Mutations in a minibinder against a bacterial ester cyclase

Ester cyclase target: MTNKEIVTQFFMDGYVHLNFNNLLNIIAEDYLDHSPCAARSNKECIDILKNTAANFSNMQIKICDLIEETDKVAVRVLFSCKHTGVIFNIPATNKNIQFEALEIFRISNGKIVESWGYWPDMSIKEQVMS

Starting minibinder: MAVDLDEESLEDLEELLDLLRRMKDNGFDADDGDDGDDESYERFQRLIDYAERLIEEYKEAMQ

Folding the sequences together gives this model.
Amino acid sequence: MTNKEIVTQFFMDGYVHLNFNNLLNIIAEDYLDHSPCAARSNKECIDILKNTAANFSNMQIKICDLIEETDKVAVRVLFSCKHTGVIFNIPATNKNIQFEALEIFRISNGKIVESWGYWPDMSIKEQVMS
Amino acid sequence: MAVDLDEESLEDLEELLDLLRRMKDNGFDADDGDDGDDESYERFQRLIDYAERLIEEYKEAMQ
């Protein structure tokens, strides 16, 4: 698999298909997430993805930008989903929301080993509270 | 990536922007010129411009 394909599969399996067992093959055991979530393993990353699946339903993605440089891939992803769990201490509102995330992944030996990410929590919060 | 949507700081977005700039510079300065097509520089620049707009929108929202 190419580095771009690995990143695409991460989003499809982690957010759309919810095929978490497949992610154990593409995320390194010692994966490091530099975002505030601070996942320190593939298993912690998967737990975070499971929590997302508990709070949002009918998630769809569109990969808007996908750019590789050496061992890194930058991606801009549009998420479309329904708010069906607790986020920001706000109970499910059943509102449909859209937001874009910006992430950079480092791939080593065919596995994601590091990531940096921005999710627009202010925009998400505003949409669920509107 | 993120499942718990705690407050995201502007610093995280600025860190991403700095990394994007370094990736663009590395791709442009690569030895023997084997590091992609003619459009990689332009695609990184568009993503950098996008991130810069997000930072400005974030700052305005925090006023």

All structures and binding outcomes here are computed predictions, and none has been measured experimentally.

The first candidate carries L13I+L19F in the binder's first helix, where Leu13 rests on the target's Tyr118 and Leu19 on its Lys72, Ile104 and Trp116. Predicted affinity falls sharply, and the starting design remains the parent. No reliable pose emerges. The phenylalanine may be too bulky for its site, although either mutation could be responsible.

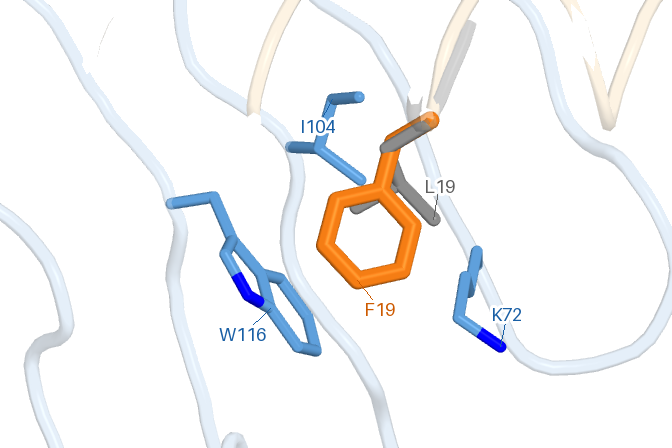
L19F beside the target's Lys72, Ile104 and Trp116, with the old side chain in gray, the new one in orange and target residues in blue. Throughout, dashed lines are the polar contacts of just the one model drawn; a bond that most other predictions lack is treated as absent in the text.

A2R+S40K replaces Ala2, which lies against the target's Trp119, and Ser40, a second-helix residue with no consistent contact. The candidate comes out ahead in the prediction and becomes the parent. Arg2 only grazes the target, whereas Lys40 meets its Ile67, hydrogen-bonds to its Glu68 backbone and forms a salt bridge with its Glu69. A positive charge reaching this acidic stretch plausibly helps, though it is not tested alone.

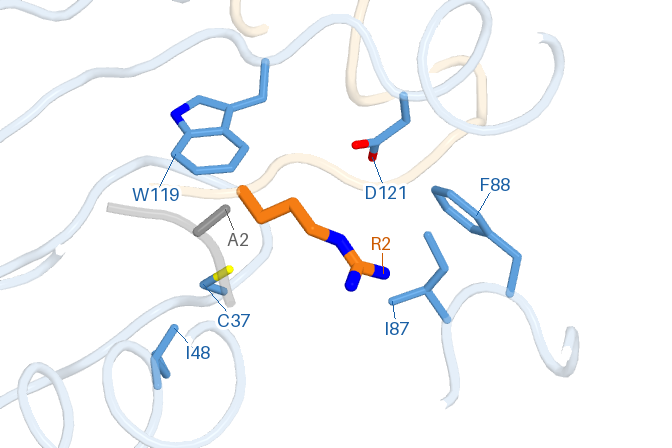
A2R near the target's Cys37, Ile87 and Trp119.

In R2E+D12E+F44L, the mutations remove the lightly engaged Arg2, Asp12 from beside the target's Pro36, and Phe44 from its Ile67 and Glu69. Predicted binding is much weaker, so the parent is kept. Glu2 has no lasting contact, Glu12 lies on the target's Trp116, and Leu44 merely brushes its Ile67. The pose shifts, parting the binder's Glu15 and Leu19 from Trp116 and its Leu16 from Tyr118. Loosened hydrophobic packing probably explains the loss.

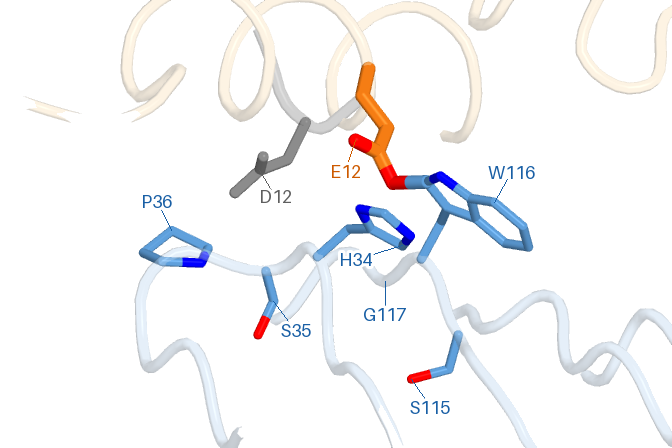
D12E with the target's Pro36 and Trp116.

The next candidate is R2T+R43I+L54A. Besides Arg2, it changes Arg43, which touches the target's Ile67 and hydrogen-bonds to its Leu66 backbone, and Leu54, which sits on its Tyr118. Predicted affinity rises, making this the new parent. Thr2 stays peripheral, Ile43 covers the target's Asp65 and Ile67, and Ala54 still reaches Tyr118. The binder's Tyr50 gains contact with Tyr118 and Glu100, including a hydrogen bond to the Glu100 backbone, while Lys40 loses its polar links. A closer fit of the second helix may outweigh that loss, but no single mutation can be credited.

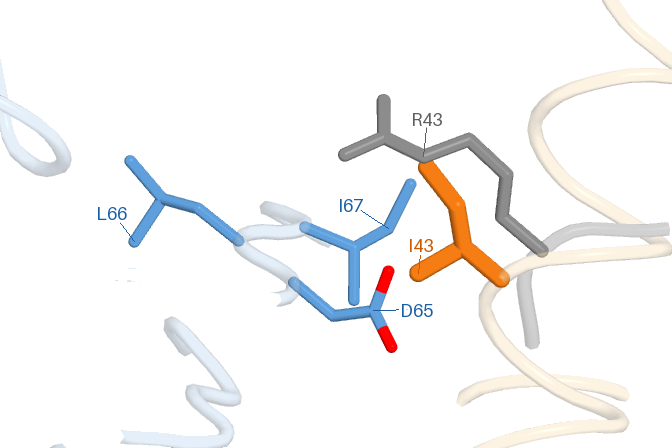
R43I alongside the target's Asp65, Leu66 and Ile67.

S9I+L16I alters Ser9, which skims the target's Pro36, and Leu16, which is seated on its Leu102, Ile104, Trp116 and Gly117. Predicted binding is stronger, and both mutations pass into the parent. Ile9 reaches the target's Tyr118 and Asp121, Ile16 trades Ile104 for Tyr118, and the binder's Leu5 settles on Pro36. Fuller nonpolar cover of the Tyr118 ring is a likely reason.

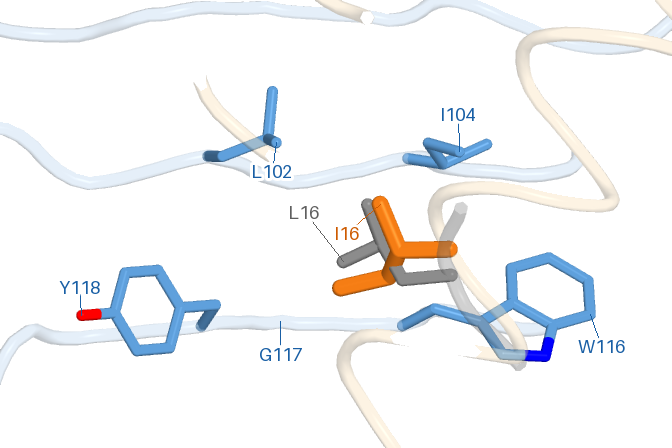
L16I among the target's Leu102, Ile104, Trp116 and Tyr118.

M1G+L19I changes the unengaged Met1 together with Leu19, now against the target's Ile104 and Trp116. Predicted affinity is about the same, and the parent stands. Gly1 is also unengaged. Ile19 keeps both contacts and adds the target's Lys72, while the binder's Met23 loses Ile104. Aliphatic side chains of this size appear interchangeable at position 19.

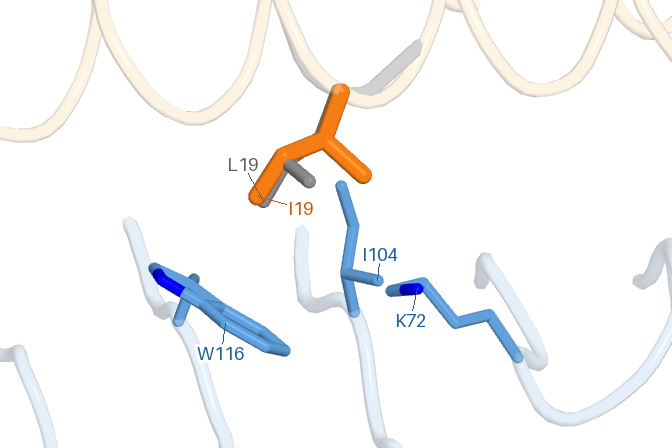
L19I next to the target's Lys72, Ile104 and Trp116.

M1G+V3G strips the side chains from Met1 and Val3, neither of which has a stable contact in the parent. The candidate comes out level in the prediction and is not adopted. The glycines make no lasting contact either, suggesting that the binder's N-terminal tip contributes little.

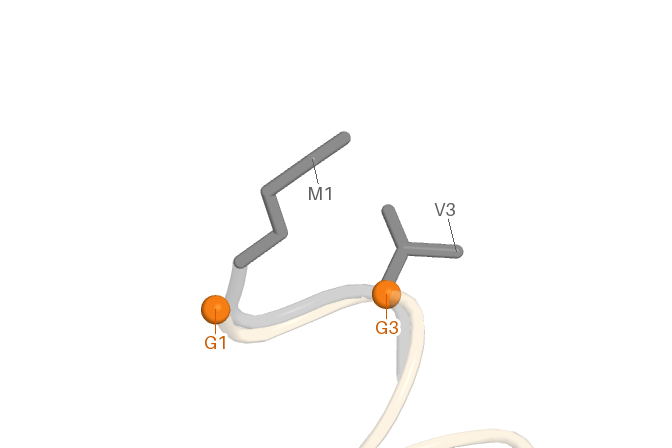
M1G+V3G, with no target residue close enough to be drawn.

M1G+D12N+D34S combines two noncontacting positions, Met1 and the loop residue Asp34, with Asp12, which brushes the target's His34, Ser35 and Pro36. Predicted binding is essentially unchanged, leaving the parent in place. Gly1 and Ser34 stay free, while Asn12 lies on Pro36 and hydrogen-bonds to the target's Gly117 backbone. The binder's Tyr58 also gains a hydrogen bond to the target's Asp121, but its Leu5, Ile9 and Met23 each give up a contact. These changes may cancel.

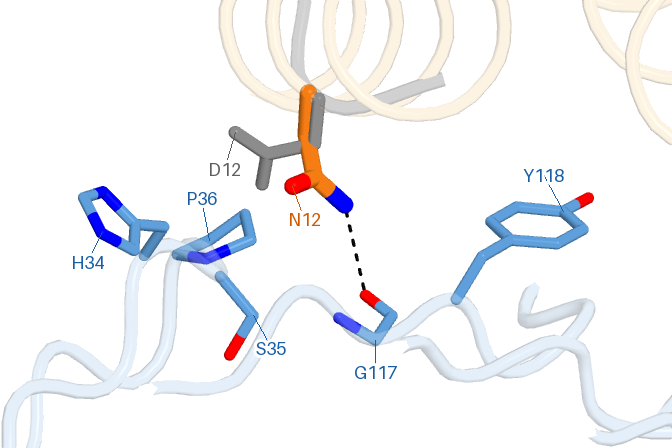
D12N with the target's His34, Pro36 and Gly117.

D12N+N26K pairs the same Asp12 mutation with one at Asn26, which touches the target's Glu69. Predicted affinity holds steady, and the parent is retained. Asn12 again bonds to the target's Gly117, with the same losses elsewhere. Lys26 touches Glu69 without forming a salt bridge, so proximity to an opposite charge seems insufficient.

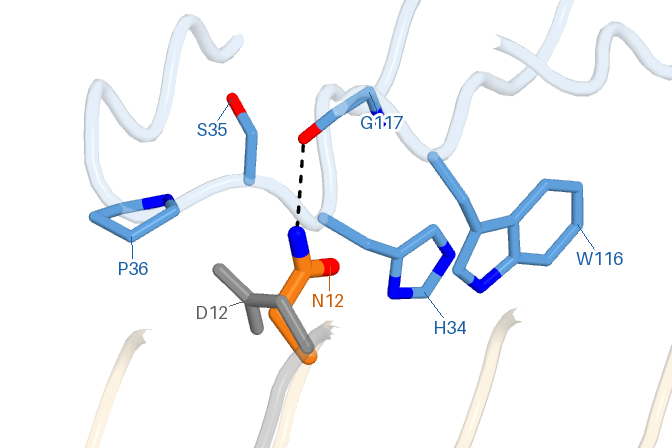
D12N near the target's Pro36, Trp116 and Gly117.

D12N+L19I revisits Asp12, by the target's Pro36 loop, and Leu19, on its Ile104 and Trp116. The prediction puts it on a par with the parent, which stays. Asn12 repeats its backbone hydrogen bond and Ile19 again adds the target's Lys72, but the same packing is lost, and the exchange appears even.

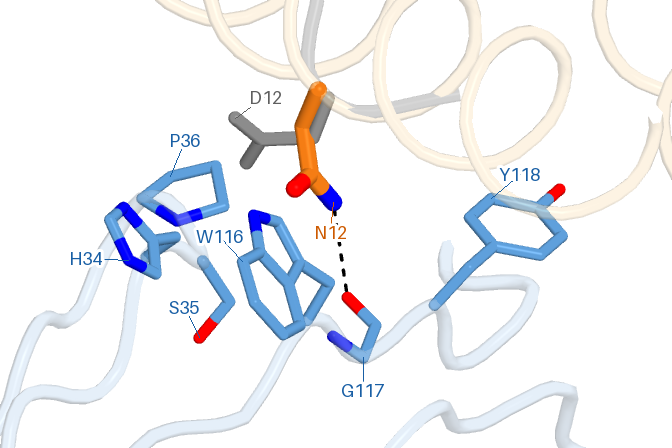
D12N beside the target's Ser35, Pro36 and Gly117.

L20N+G27N+L47F replaces Leu20, on the target's Ile104, Gly27, at the fringe of its Glu69, and Leu47, against its Asp65, Arg76 and Leu102. This candidate comes out behind in the prediction and is set aside. Asn20 and Asn27 make only glancing contacts. Phe47 spreads onto the target's Ile67, Ala74 and Val75, yet the binder's Ile16 loses Leu102 and its Met23 loses Ile104. A polar amide may suit this hydrophobic patch poorly, or the larger ring may displace its neighbors.

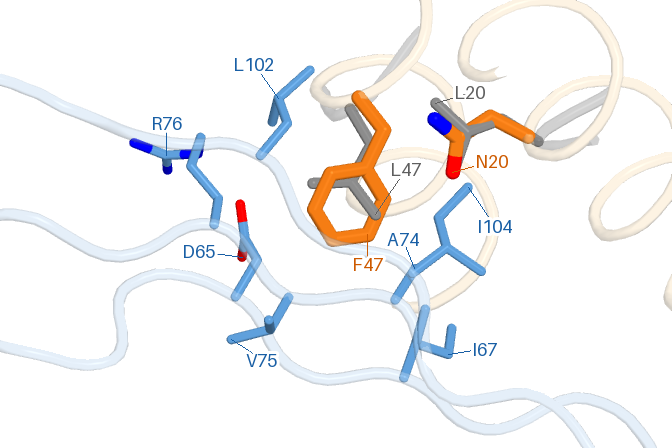
L47F and L20N over the target's Ile67, Ala74, Arg76, Leu102 and Ile104.

I16W+M23R+Y50F alters three well-connected residues. Ile16 lies on the target's Leu102 and its strand from Trp116 to Tyr118, and Met23 on its Glu69, Lys72, Ala74 and Ile104. Tyr50 spans its Arg76, Glu100, Leu102 and Tyr118. Predicted affinity falls steeply, and the parent is kept. Without a credible pose the cause is uncertain, but tryptophan could crowd the interface, arginine could bury a charge, and phenylalanine lacks a hydroxyl for hydrogen bonding.

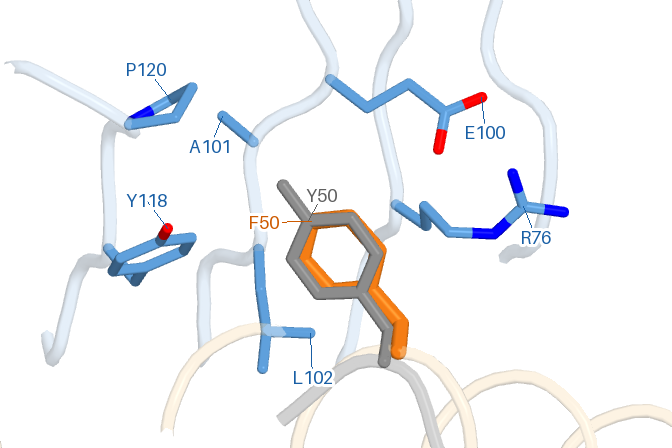
Y50F with the target's Arg76, Glu100, Leu102 and Tyr118.

L13A+M23W+L47H takes Leu13 off the target's Tyr118, Met23 off the patch around its Ile104, and Leu47 off its Asp65, Arg76 and Leu102. The candidate finishes far behind in the prediction and is dropped. No dependable pose is found. Rigid rings may fit badly where flexible aliphatic chains sat, and histidine also adds polarity.

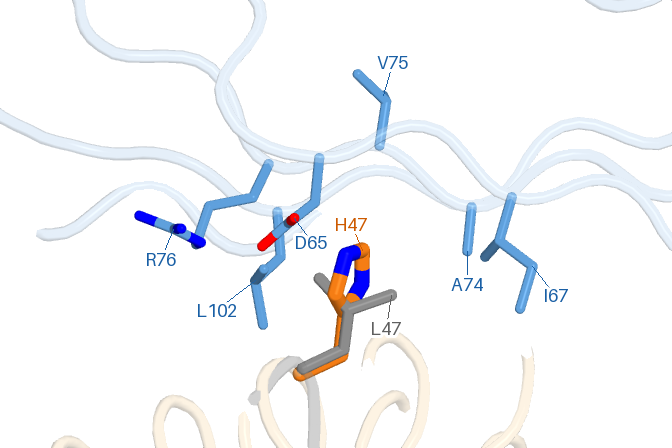
L47H near the target's Asp65, Arg76 and Leu102.

M1G+Y41L changes Met1 and the second helix's Tyr41, both without steady contacts. Predicted binding is comparable to that of the parent, which is retained. Neither replacement engages the target, which presumably explains the indifference.

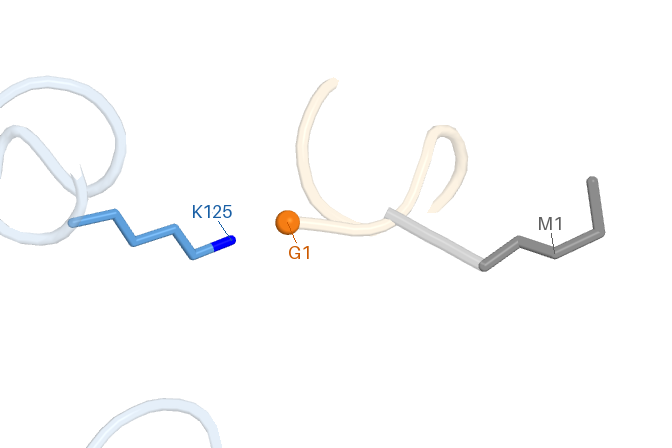
M1G near the target's Lys125, with the old binder laid onto the new pose.

E15R+M23Q+L47H mutates Glu15, which leans on and hydrogen-bonds to the target's Trp116, along with Met23, by its Ile104, and Leu47, by its Leu102. Predicted binding is far weaker, so the parent carries on. Again no trustworthy pose forms. Polar groups at positions 23 and 47 may be costly to bury against these hydrophobic residues.

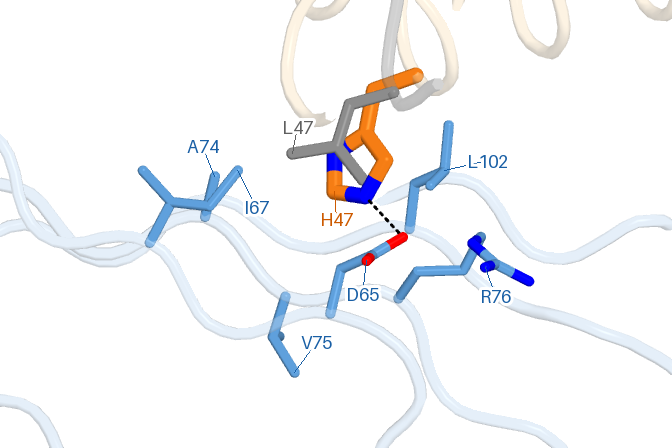
L47H against the target's Ile67, Ala74 and Leu102.

L13A+E15R changes Leu13, on the target's Tyr118, and Glu15, on its Trp116. Predicted affinity is roughly unchanged, and the parent remains. Ala13 still touches Tyr118, while Arg15 rests on Trp116 and hydrogen-bonds to the target's His34 backbone. Since this pair is tolerated, the large losses in the earlier candidates containing L13A or E15R more likely arise at positions 23 and 47.

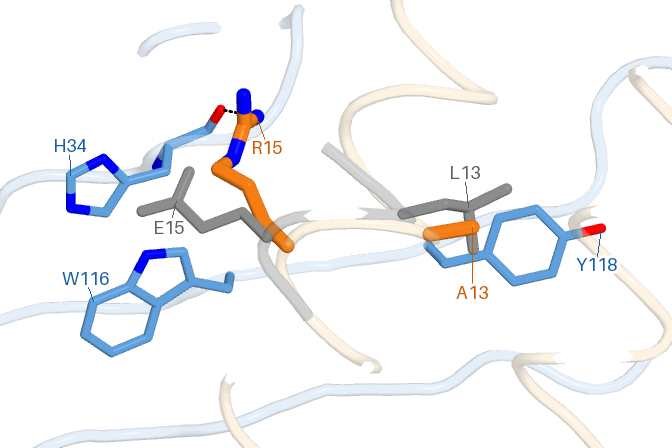
E15R and L13A with the target's His34, Trp116 and Tyr118.

The best design overall is the parent established by S9I+L16I, which differs from the start by A2T+S9I+L16I+S40K+R43I+L54A. Its interface is confidently modelled, and its predicted binding is much stronger than that of the starting design.

Final sequence: MTVDLDEEILEDLEEILDLLRRMKDNGFDADDGDDGDDEKYEIFQRLIDYAERAIEEYKEAMQ

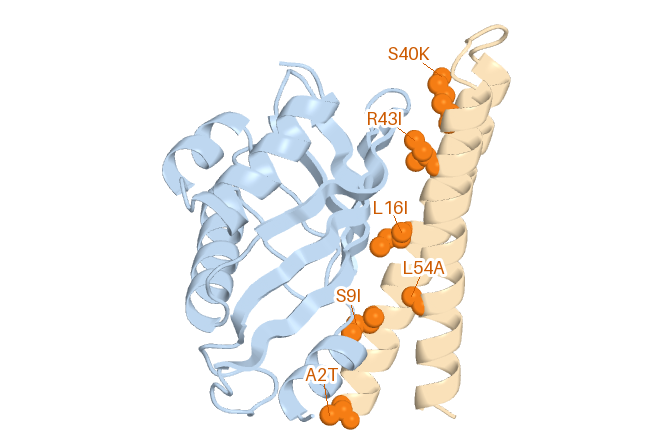
The final complex, with the target in pale blue, the binder in pale orange and side chains that differ from the start as orange spheres.

The predictions favor a binder whose two helices cover the target's strands with mostly nonpolar side chains. On the first helix, this means isoleucine at 9 and 16, leucine or isoleucine at 19, leucine at 20 and methionine at 23, facing the target's Tyr118, Trp116, Leu102 and Ile104. On the second, the favored arrangement has Lys40, Ile43 and Phe44 over the target's Ile67, Leu47 on its Leu102, Tyr50 bonded to its Glu100 backbone, a small residue at 54, and Tyr58 by its Met122.

Binder positions 1, 3, 13, 15, 26, 34 and 41 tolerate the changes tried, and the hydrogen bond from Asn12 brings no predicted gain. The predictions disfavor larger rings at 16, 19, 23 and 47, and polar or charged groups at 20, 23 and 47, although each of these mutations was tested only in combination with others.